# Nanobody mutations against a bacterial thioredoxin family protein

The site on this bacterial thioredoxin family protein mixes leucine and valine side chains with acidic and basic ones, along a helix and its neighboring loops. A binder has to cover the nonpolar groups while giving partners to the polar groups it shields from water.

Target sequence: MSELSLNTLEELDEVLKQDKGVLLYFSTPQCNVCKVLRPKLMQLFEEHYPEIKRYYIDTTTAVELSAQHSVFTVPTILLFLDGKEFVRKSRNFSPAELISEIRRPWEIMHS

Starting nanobody (VHH): DVQLVESGGGLVQPGGSLRLSCAASESIVSSYLMAWYRQGPGEQRELVAVIFRSGGTSYADSVKGRFTISRDNAKNMVYLLMSNLRPEDTAVYYCNRSTRGPWGQGTQVTVSS

Residues are numbered sequentially along each chain, not by an antibody scheme. All structures and binding effects here are computed, and none of these nanobodies has been made or tested. Every mutation is in the binder, and each variant is built on and compared with the reference, the best design so far.

## Threonine in place of Arg53

Arg53 in CDR2 forms a salt bridge and a backbone hydrogen bond with target Glu14, but also lies near the positive charge of target Lys17. Threonine here is predicted to strengthen binding, and the variant becomes the reference. Thr53 keeps the backbone bond and adds a side-chain hydrogen bond to Glu14. A neutral hydroxyl probably satisfies the carboxylate without repelling Lys17.

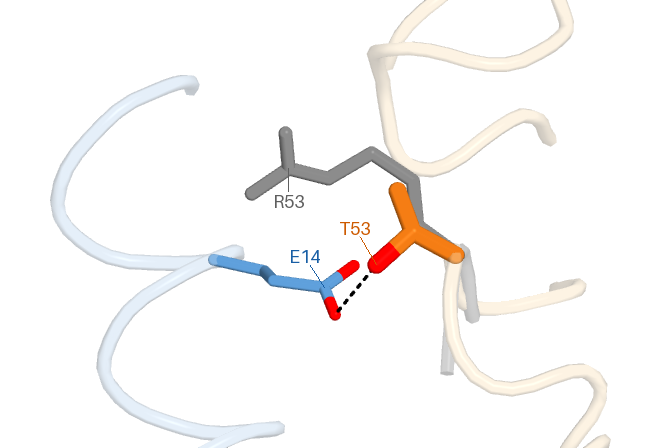
Threonine in place of Arg53 beside target Glu14, with the old side chain gray, the new one orange and target residues blue. Each close-up shows one of several predicted models, with close polar atoms joined by dashes; a bond that most other predictions lack is treated as absent in the text.

## Asparagine in place of Tyr32, leucine in place of Ser54

Tyr32 in CDR1 rests against target Gln18, while Ser54 in CDR2 only grazes target Glu14. The pair is computed to be unfavorable and is dropped. The variant has no reliable placement on the target. Losing the ring or putting a nonpolar group beside an acidic surface could each be responsible.

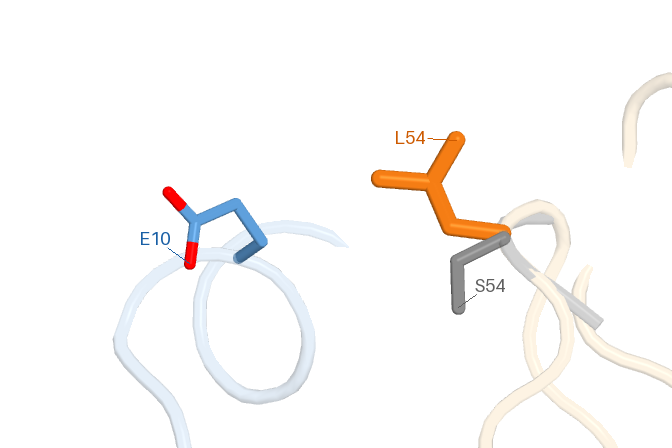
Leucine in place of Ser54, shown with target Glu10.

## Glycine in place of Ser98

Ser98 in CDR3 makes only slight contact with target Gln18 and Asp19. Removing its side chain is predicted to weaken binding, so serine stays. Gly98 brushes the same residues and target Lys53. These contacts explain little, though added loop flexibility may carry a cost.

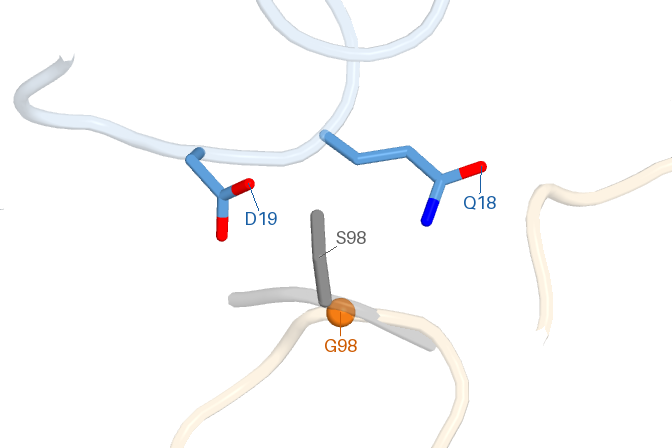
Glycine in place of Ser98, near target Gln18 and Asp19.

## Tyrosine in place of Ser98, lysine in place of Thr99

Ser98 sits at the margin of target Gln18 and Asp19, and Thr99 lies against target Lys53. Together the mutations are computed to be unfavorable, and neither is kept. The nanobody shifts: Tyr98 reaches target Leu4 and Tyr55, while binder Tyr32, Leu47 and Ser58 lose contacts. Lys99 still touches Lys53 and approaches target Arg54, so repulsion may add to the cost of accommodating the ring.

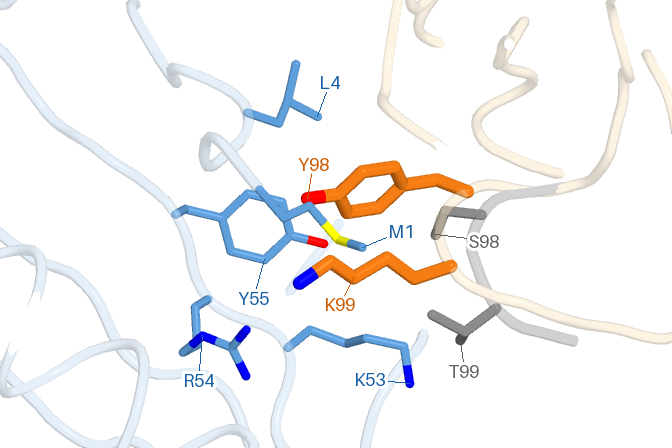
Tyrosine in place of Ser98 and lysine in place of Thr99, with the old binder laid onto the new pose near target Leu4, Lys53, Arg54 and Tyr55.

## Asparagine in place of Phe52, histidine in place of Thr53

In CDR2, Phe52 covers target Leu6, Glu11 and Glu14, and Thr53 hydrogen-bonds to Glu14. Predicted binding weakens sharply, and the reference stands. No dependable pose emerges, plausibly because a nonpolar contact and the neighboring hydroxyl are removed at once.

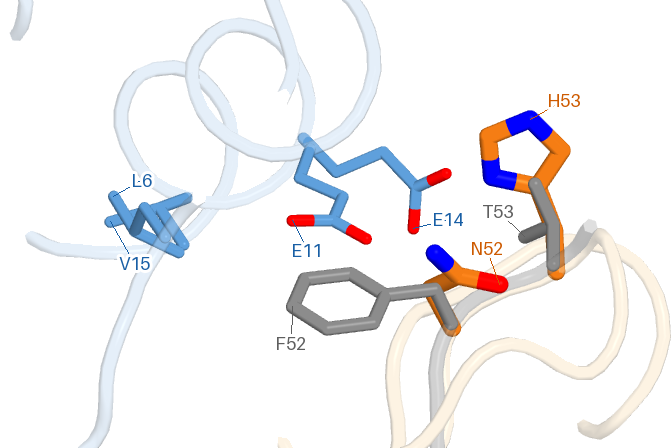
Asparagine in place of Phe52 and histidine in place of Thr53, laid onto the earlier pose beside target Leu6, Glu11, Glu14 and Val15.

## Phenylalanine in place of Leu33, asparagine in place of Arg100

Leu33 in CDR1 bonds to target Gln18 through its backbone, while Arg100 in CDR3 has no persistent partner in this reference. This combination is computed to be strongly unfavorable and is set aside. Its binding mode is uncertain. A rigid ring may crowd the target helix, but the loss of arginine could also matter.

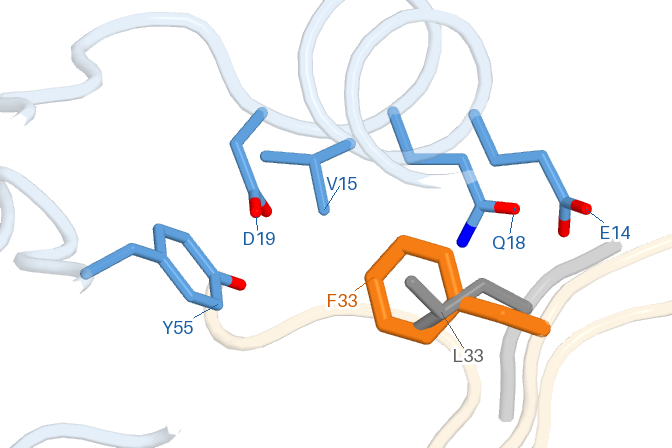
Phenylalanine in place of Leu33, shown with target Glu14, Val15, Gln18, Asp19 and Tyr55.

## Tyrosine in place of Phe52, leucine in place of Arg97

Phe52 lies over target Leu6, Glu11 and Glu14, whereas Arg97 in CDR3 hardly reaches target Gln18. The mutations are predicted to weaken binding greatly and are discarded. With no trustworthy pose, the effect of the added hydroxyl cannot be separated from that of the CDR3 change.

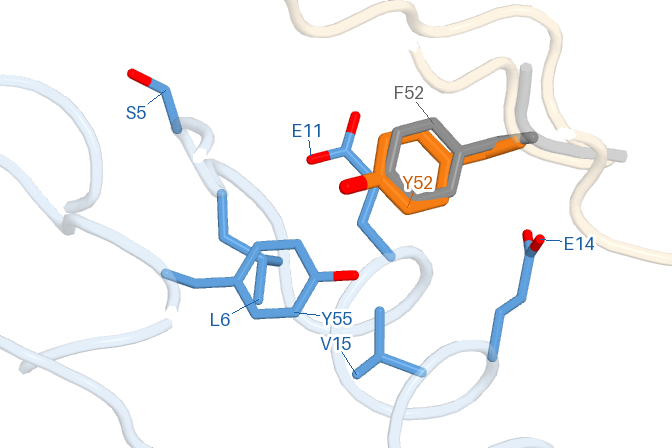
Tyrosine in place of Phe52, near target Leu6, Glu11, Glu14 and Val15.

## Methionine in place of Leu33

Leu33 contributes a backbone hydrogen bond to target Gln18. With methionine, predicted binding is essentially unchanged, and leucine remains. Met33 keeps the bond and touches target Val15 and Gln18. A flexible chain seems to fit here, although the extra nonpolar contact brings no clear benefit.

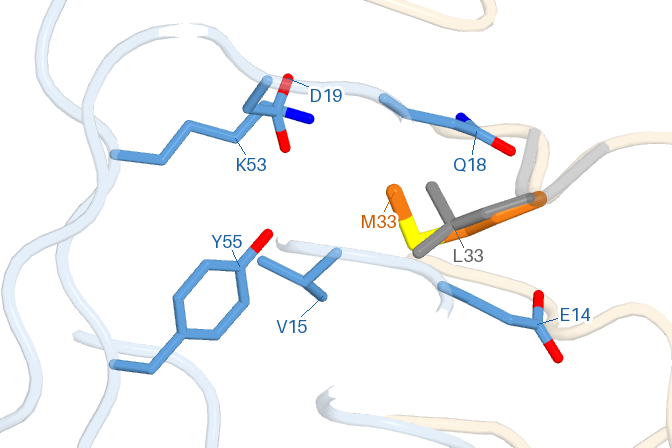
Methionine in place of Leu33, near target Glu14, Val15, Gln18 and Asp19.

## Phenylalanine in place of Tyr32

Tyr32 leans on target Gln18. Removing its hydroxyl is computed to be neutral, leaving the reference as it is. Phe32 makes the same contact, which suggests that the ring supplies the interaction.

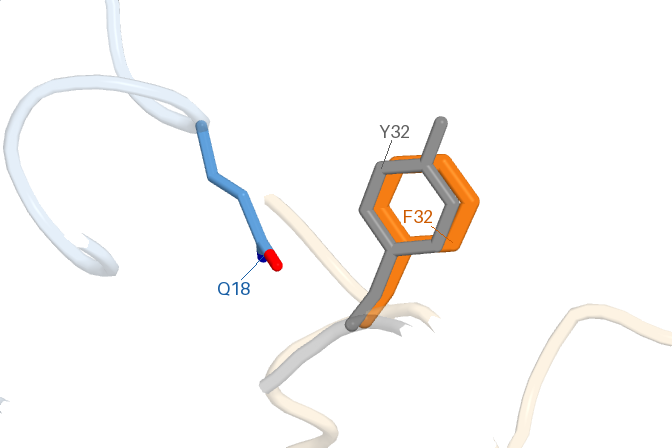
Phenylalanine in place of Tyr32, beside target Gln18.

## Serine in place of Thr99

Thr99 contacts target Lys53. The mutation makes no appreciable difference to predicted binding and is not adopted. Ser99 also touches Lys53, so the threonine methyl group appears dispensable.

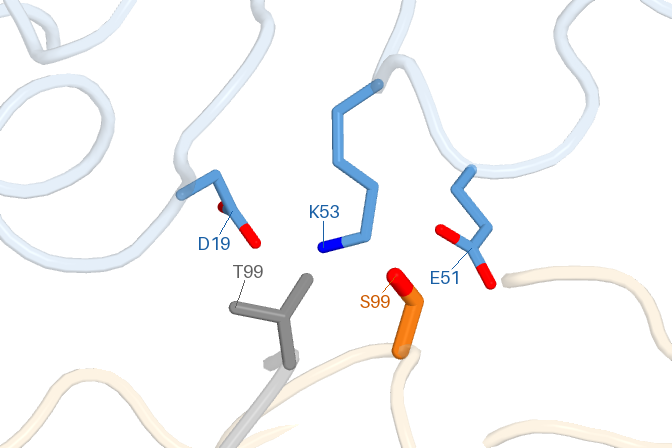
Serine in place of Thr99, with the old binder laid onto the new pose near target Asp19, Glu51 and Lys53.

## Arginine in place of Ser58, proline in place of Tyr59

In CDR2, Ser58 touches target Leu4 and hydrogen-bonds to the backbone of target Ser5, while Tyr59 skims Leu4. The computed effect is very unfavorable, so both original residues stay. The variant cannot be placed with confidence. Arginine may be too long for this close approach, and proline may distort the binder's strand.

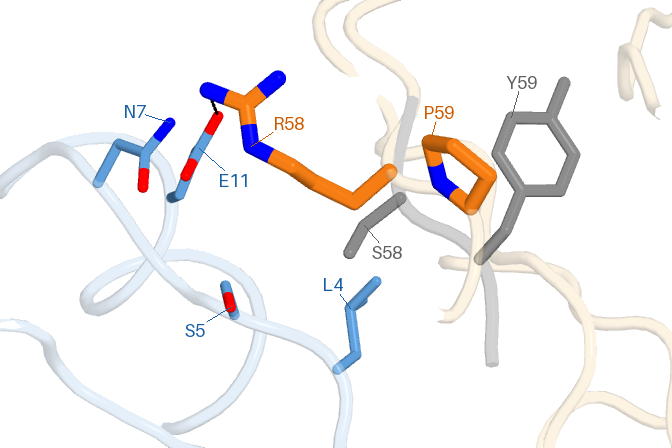
Arginine in place of Ser58 and proline in place of Tyr59, shown with target Leu4, Ser5, Asn7 and Glu11.

## Lysine in place of Leu33, aspartate in place of Thr99

Leu33 has its backbone bond to target Gln18, and Thr99 sits against target Lys53. This pair is predicted to strengthen binding greatly and becomes the new reference.

Lys33 runs along target Glu14, Val15 and Gln18, makes backbone hydrogen bonds with Glu14 and Gln18, and forms a salt bridge with target Asp19. Asp99 pairs with Lys53, although it also lies near the negative Asp19. Elsewhere, binder Phe52 reaches Val15 and binder Arg100 pairs with target Asp82. Complementary charges probably drive the gain, but this variant cannot divide the credit between the mutations.

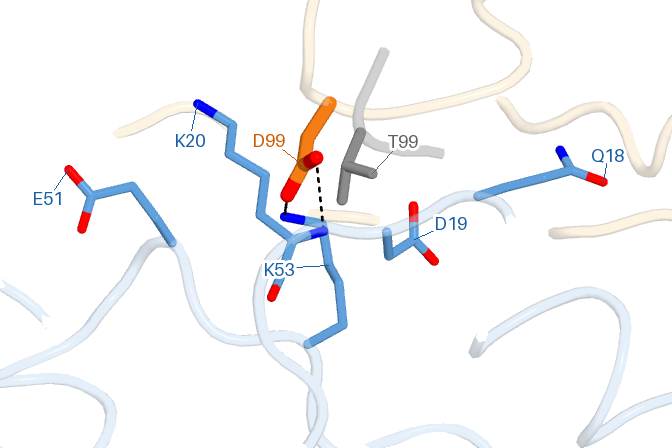
Aspartate in place of Thr99, near target Gln18, Asp19, Lys20, Glu51 and Lys53.

## Proline in place of Arg97

Arg97 now hydrogen-bonds to target Gln18 through its backbone. Proline is computed to be favorable and is carried forward. The bond survives, and binder Asp99 trades close packing with target Lys53 for contact with target Asp19, keeping its salt bridge. The ring may hold CDR3 in a suitable shape, with little lost by removing the arginine side chain.

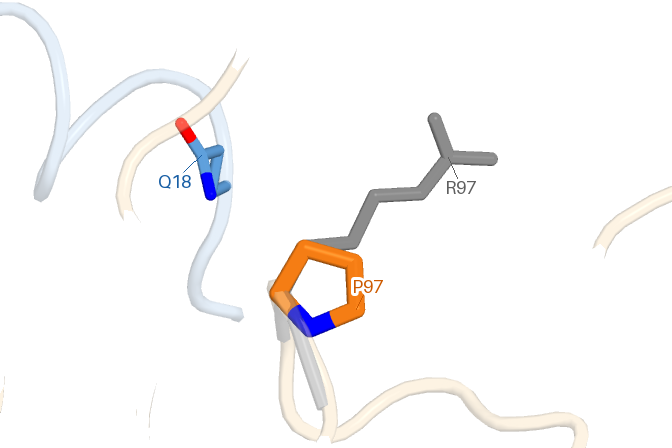
Proline in place of Arg97, beside target Gln18.

## Tyrosine in place of Phe52

Phe52 now covers target Leu6, Glu11, Glu14 and Val15. Adding only a hydroxyl is predicted to weaken binding severely, and phenylalanine is retained. Tyr52 keeps the other contacts but loses Leu6. The tip of the ring probably occupies a snug, nonpolar spot that accommodates a hydroxyl poorly.

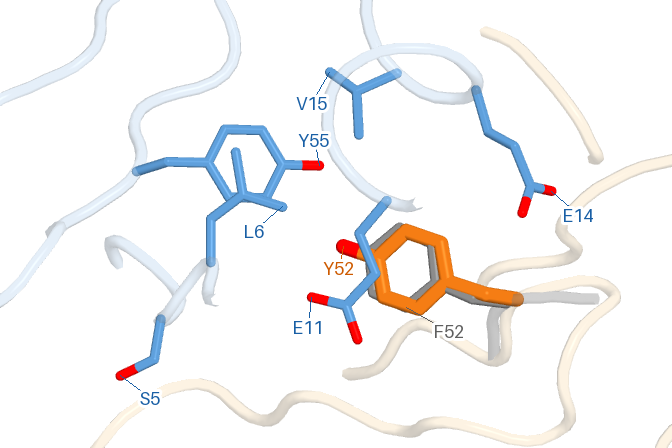
Tyrosine in place of Phe52, shown with target Leu6, Glu11, Glu14, Val15 and Tyr55.

## Arginine in place of Ser98

In the current reference, Ser98 rests on target Gln18. Arginine is computed to be highly unfavorable and is not kept. Arg98 also touches Gln18 and forms no salt bridge with nearby target Asp19. The contacts do not account for so large a loss, though the extra bulk may strain the loop.

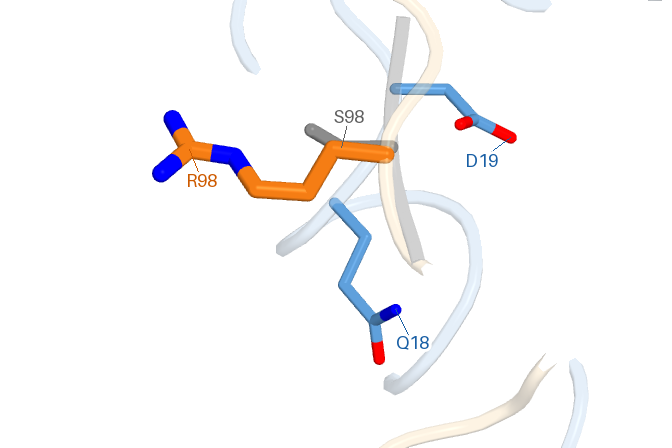
Arginine in place of Ser98, near target Gln18 and Asp19.

## Serine in place of Gly56, glycine in place of Ser98

Gly56 in CDR2 is just within reach of target Glu11, and Ser98 contacts target Gln18. The two mutations are predicted to strengthen binding, and both enter the reference.

Ser56 hydrogen-bonds to Glu11. Gly98 makes little contact, but binder Arg100 now meets Gln18 and bonds to the backbone of target Lys17. Glycine alone was computed to be unfavorable earlier, so either Ser56 supplies the gain or glycine suits the loop now that it contains Pro97 and Asp99.

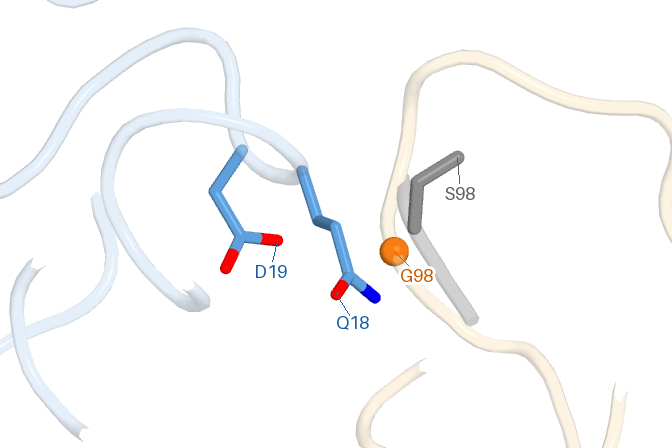
Glycine in place of Ser98, shown with target Gln18 and Asp19.

## Serine in place of Lys33

Lys33 spans target Glu14, Val15 and Gln18 and pairs with target Asp19. Shortening it to serine is computed to be unfavorable, so lysine stays. Ser33 still touches Glu14 and gains a side-chain hydrogen bond to Gln18, but loses the salt bridge, the Val15 contact and the backbone bond to Glu14. Lysine therefore contributes in its own right, probably through both reach and charge.

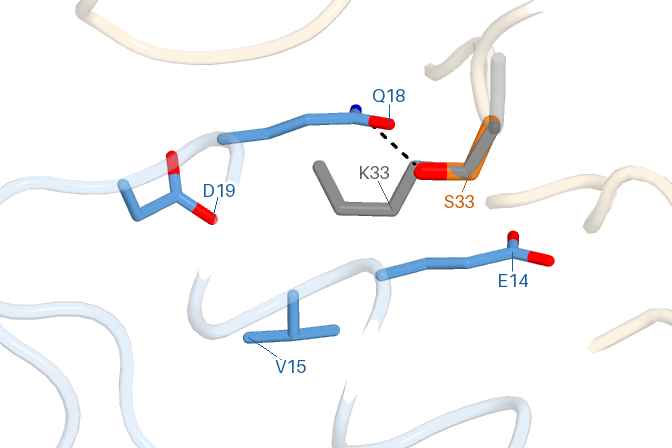
Serine in place of Lys33, near target Glu14, Val15, Gln18 and Asp19.

## Tyrosine in place of Phe52, tryptophan in place of Asp99

Phe52 covers target Leu6, Glu11, Glu14 and Val15. Asp99 pairs with target Lys53, touches target Asp19 and Lys20, and hydrogen-bonds to the backbones of target Gln18 and Lys20. Predicted binding is much weaker, and the reference is unchanged. No credible pose is found. Tryptophan cannot form the salt bridge, but Tyr52 alone already carried a large penalty, so tryptophan's share is unknown.

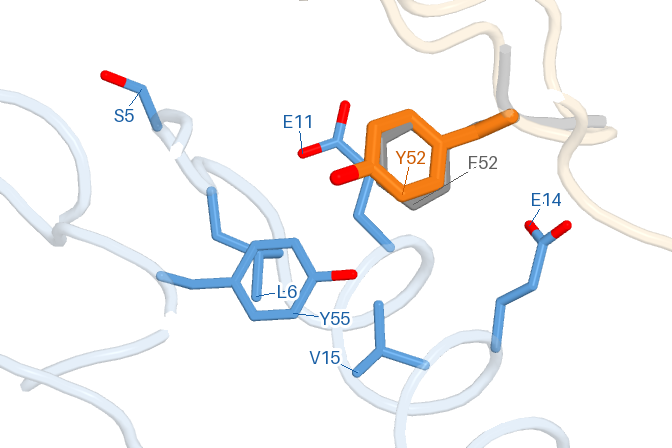
Tyrosine in place of Phe52, beside target Ser5, Leu6, Glu11, Glu14 and Val15.

## Aspartate in place of Gly98

Gly98 lightly brushes target Gln18 and Asp19. Aspartate is predicted to weaken binding and is not adopted. Asp98 settles against Gln18, while binder Asp99 loses its contacts with target Asp19 and Lys20, including the bond to the Lys20 backbone. Another carboxylate in this acidic neighborhood probably displaces the loop.

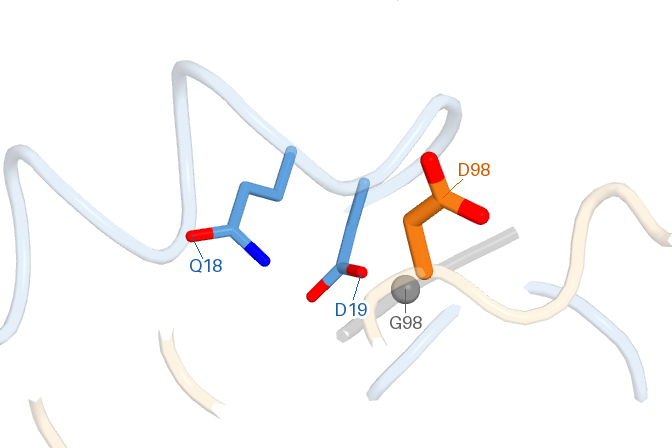
Aspartate in place of Gly98, near target Gln18 and Asp19.

## What this target wants from a binder

The best design overall differs from the start in carrying Lys33, Thr53, Ser56, Pro97, Gly98 and Asp99. Its modelled interface is confident, and it is predicted to bind far more strongly than the starting nanobody.

Final sequence: DVQLVESGGGLVQPGGSLRLSCAASESIVSSYKMAWYRQGPGEQRELVAVIFTSGSTSYADSVKGRFTISRDNAKNMVYLLMSNLRPEDTAVYYCNPGDRGPWGQGTQVTVSS

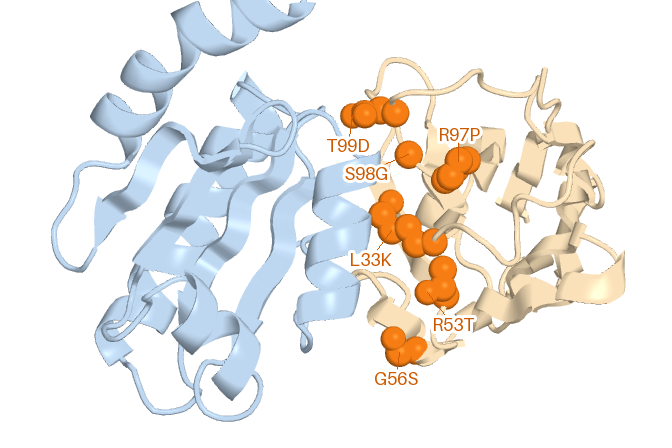
The whole final complex, with the target pale blue, the binder pale orange and the side chains that differ from the start as orange spheres.

The predictions favor a nonpolar core flanked by short hydrogen-bonding side chains. Binder Phe52 covers target Leu6 and Val15, while binder Leu47 and Val50 meet target Leu4. Around them, the hydroxyls of binder Thr53, Ser56 and Ser58 engage target Glu14, Glu11 and the Ser5 backbone, respectively. The separate contributions of Ser56 and Ser58 are untested.

At the end of the target helix, the predictions favor matched charges: a long, positive side chain at binder position 33 for target Asp19 and, with less direct evidence, a short acid at 99 for target Lys53. Binder Arg100 adds a salt bridge to target Asp82. Target Gln18 is held by backbone hydrogen bonds from binder positions 33, 97 and 99 and by an aromatic ring at 32, either tyrosine or phenylalanine. Proline suits position 97, and position 98 does best as glycine or serine, depending on the rest of the design.

The predictions argue against a hydroxyl on the ring at binder position 52, arginine at 53 beside target Lys17, a short side chain at 33, and bulk or charge at 98.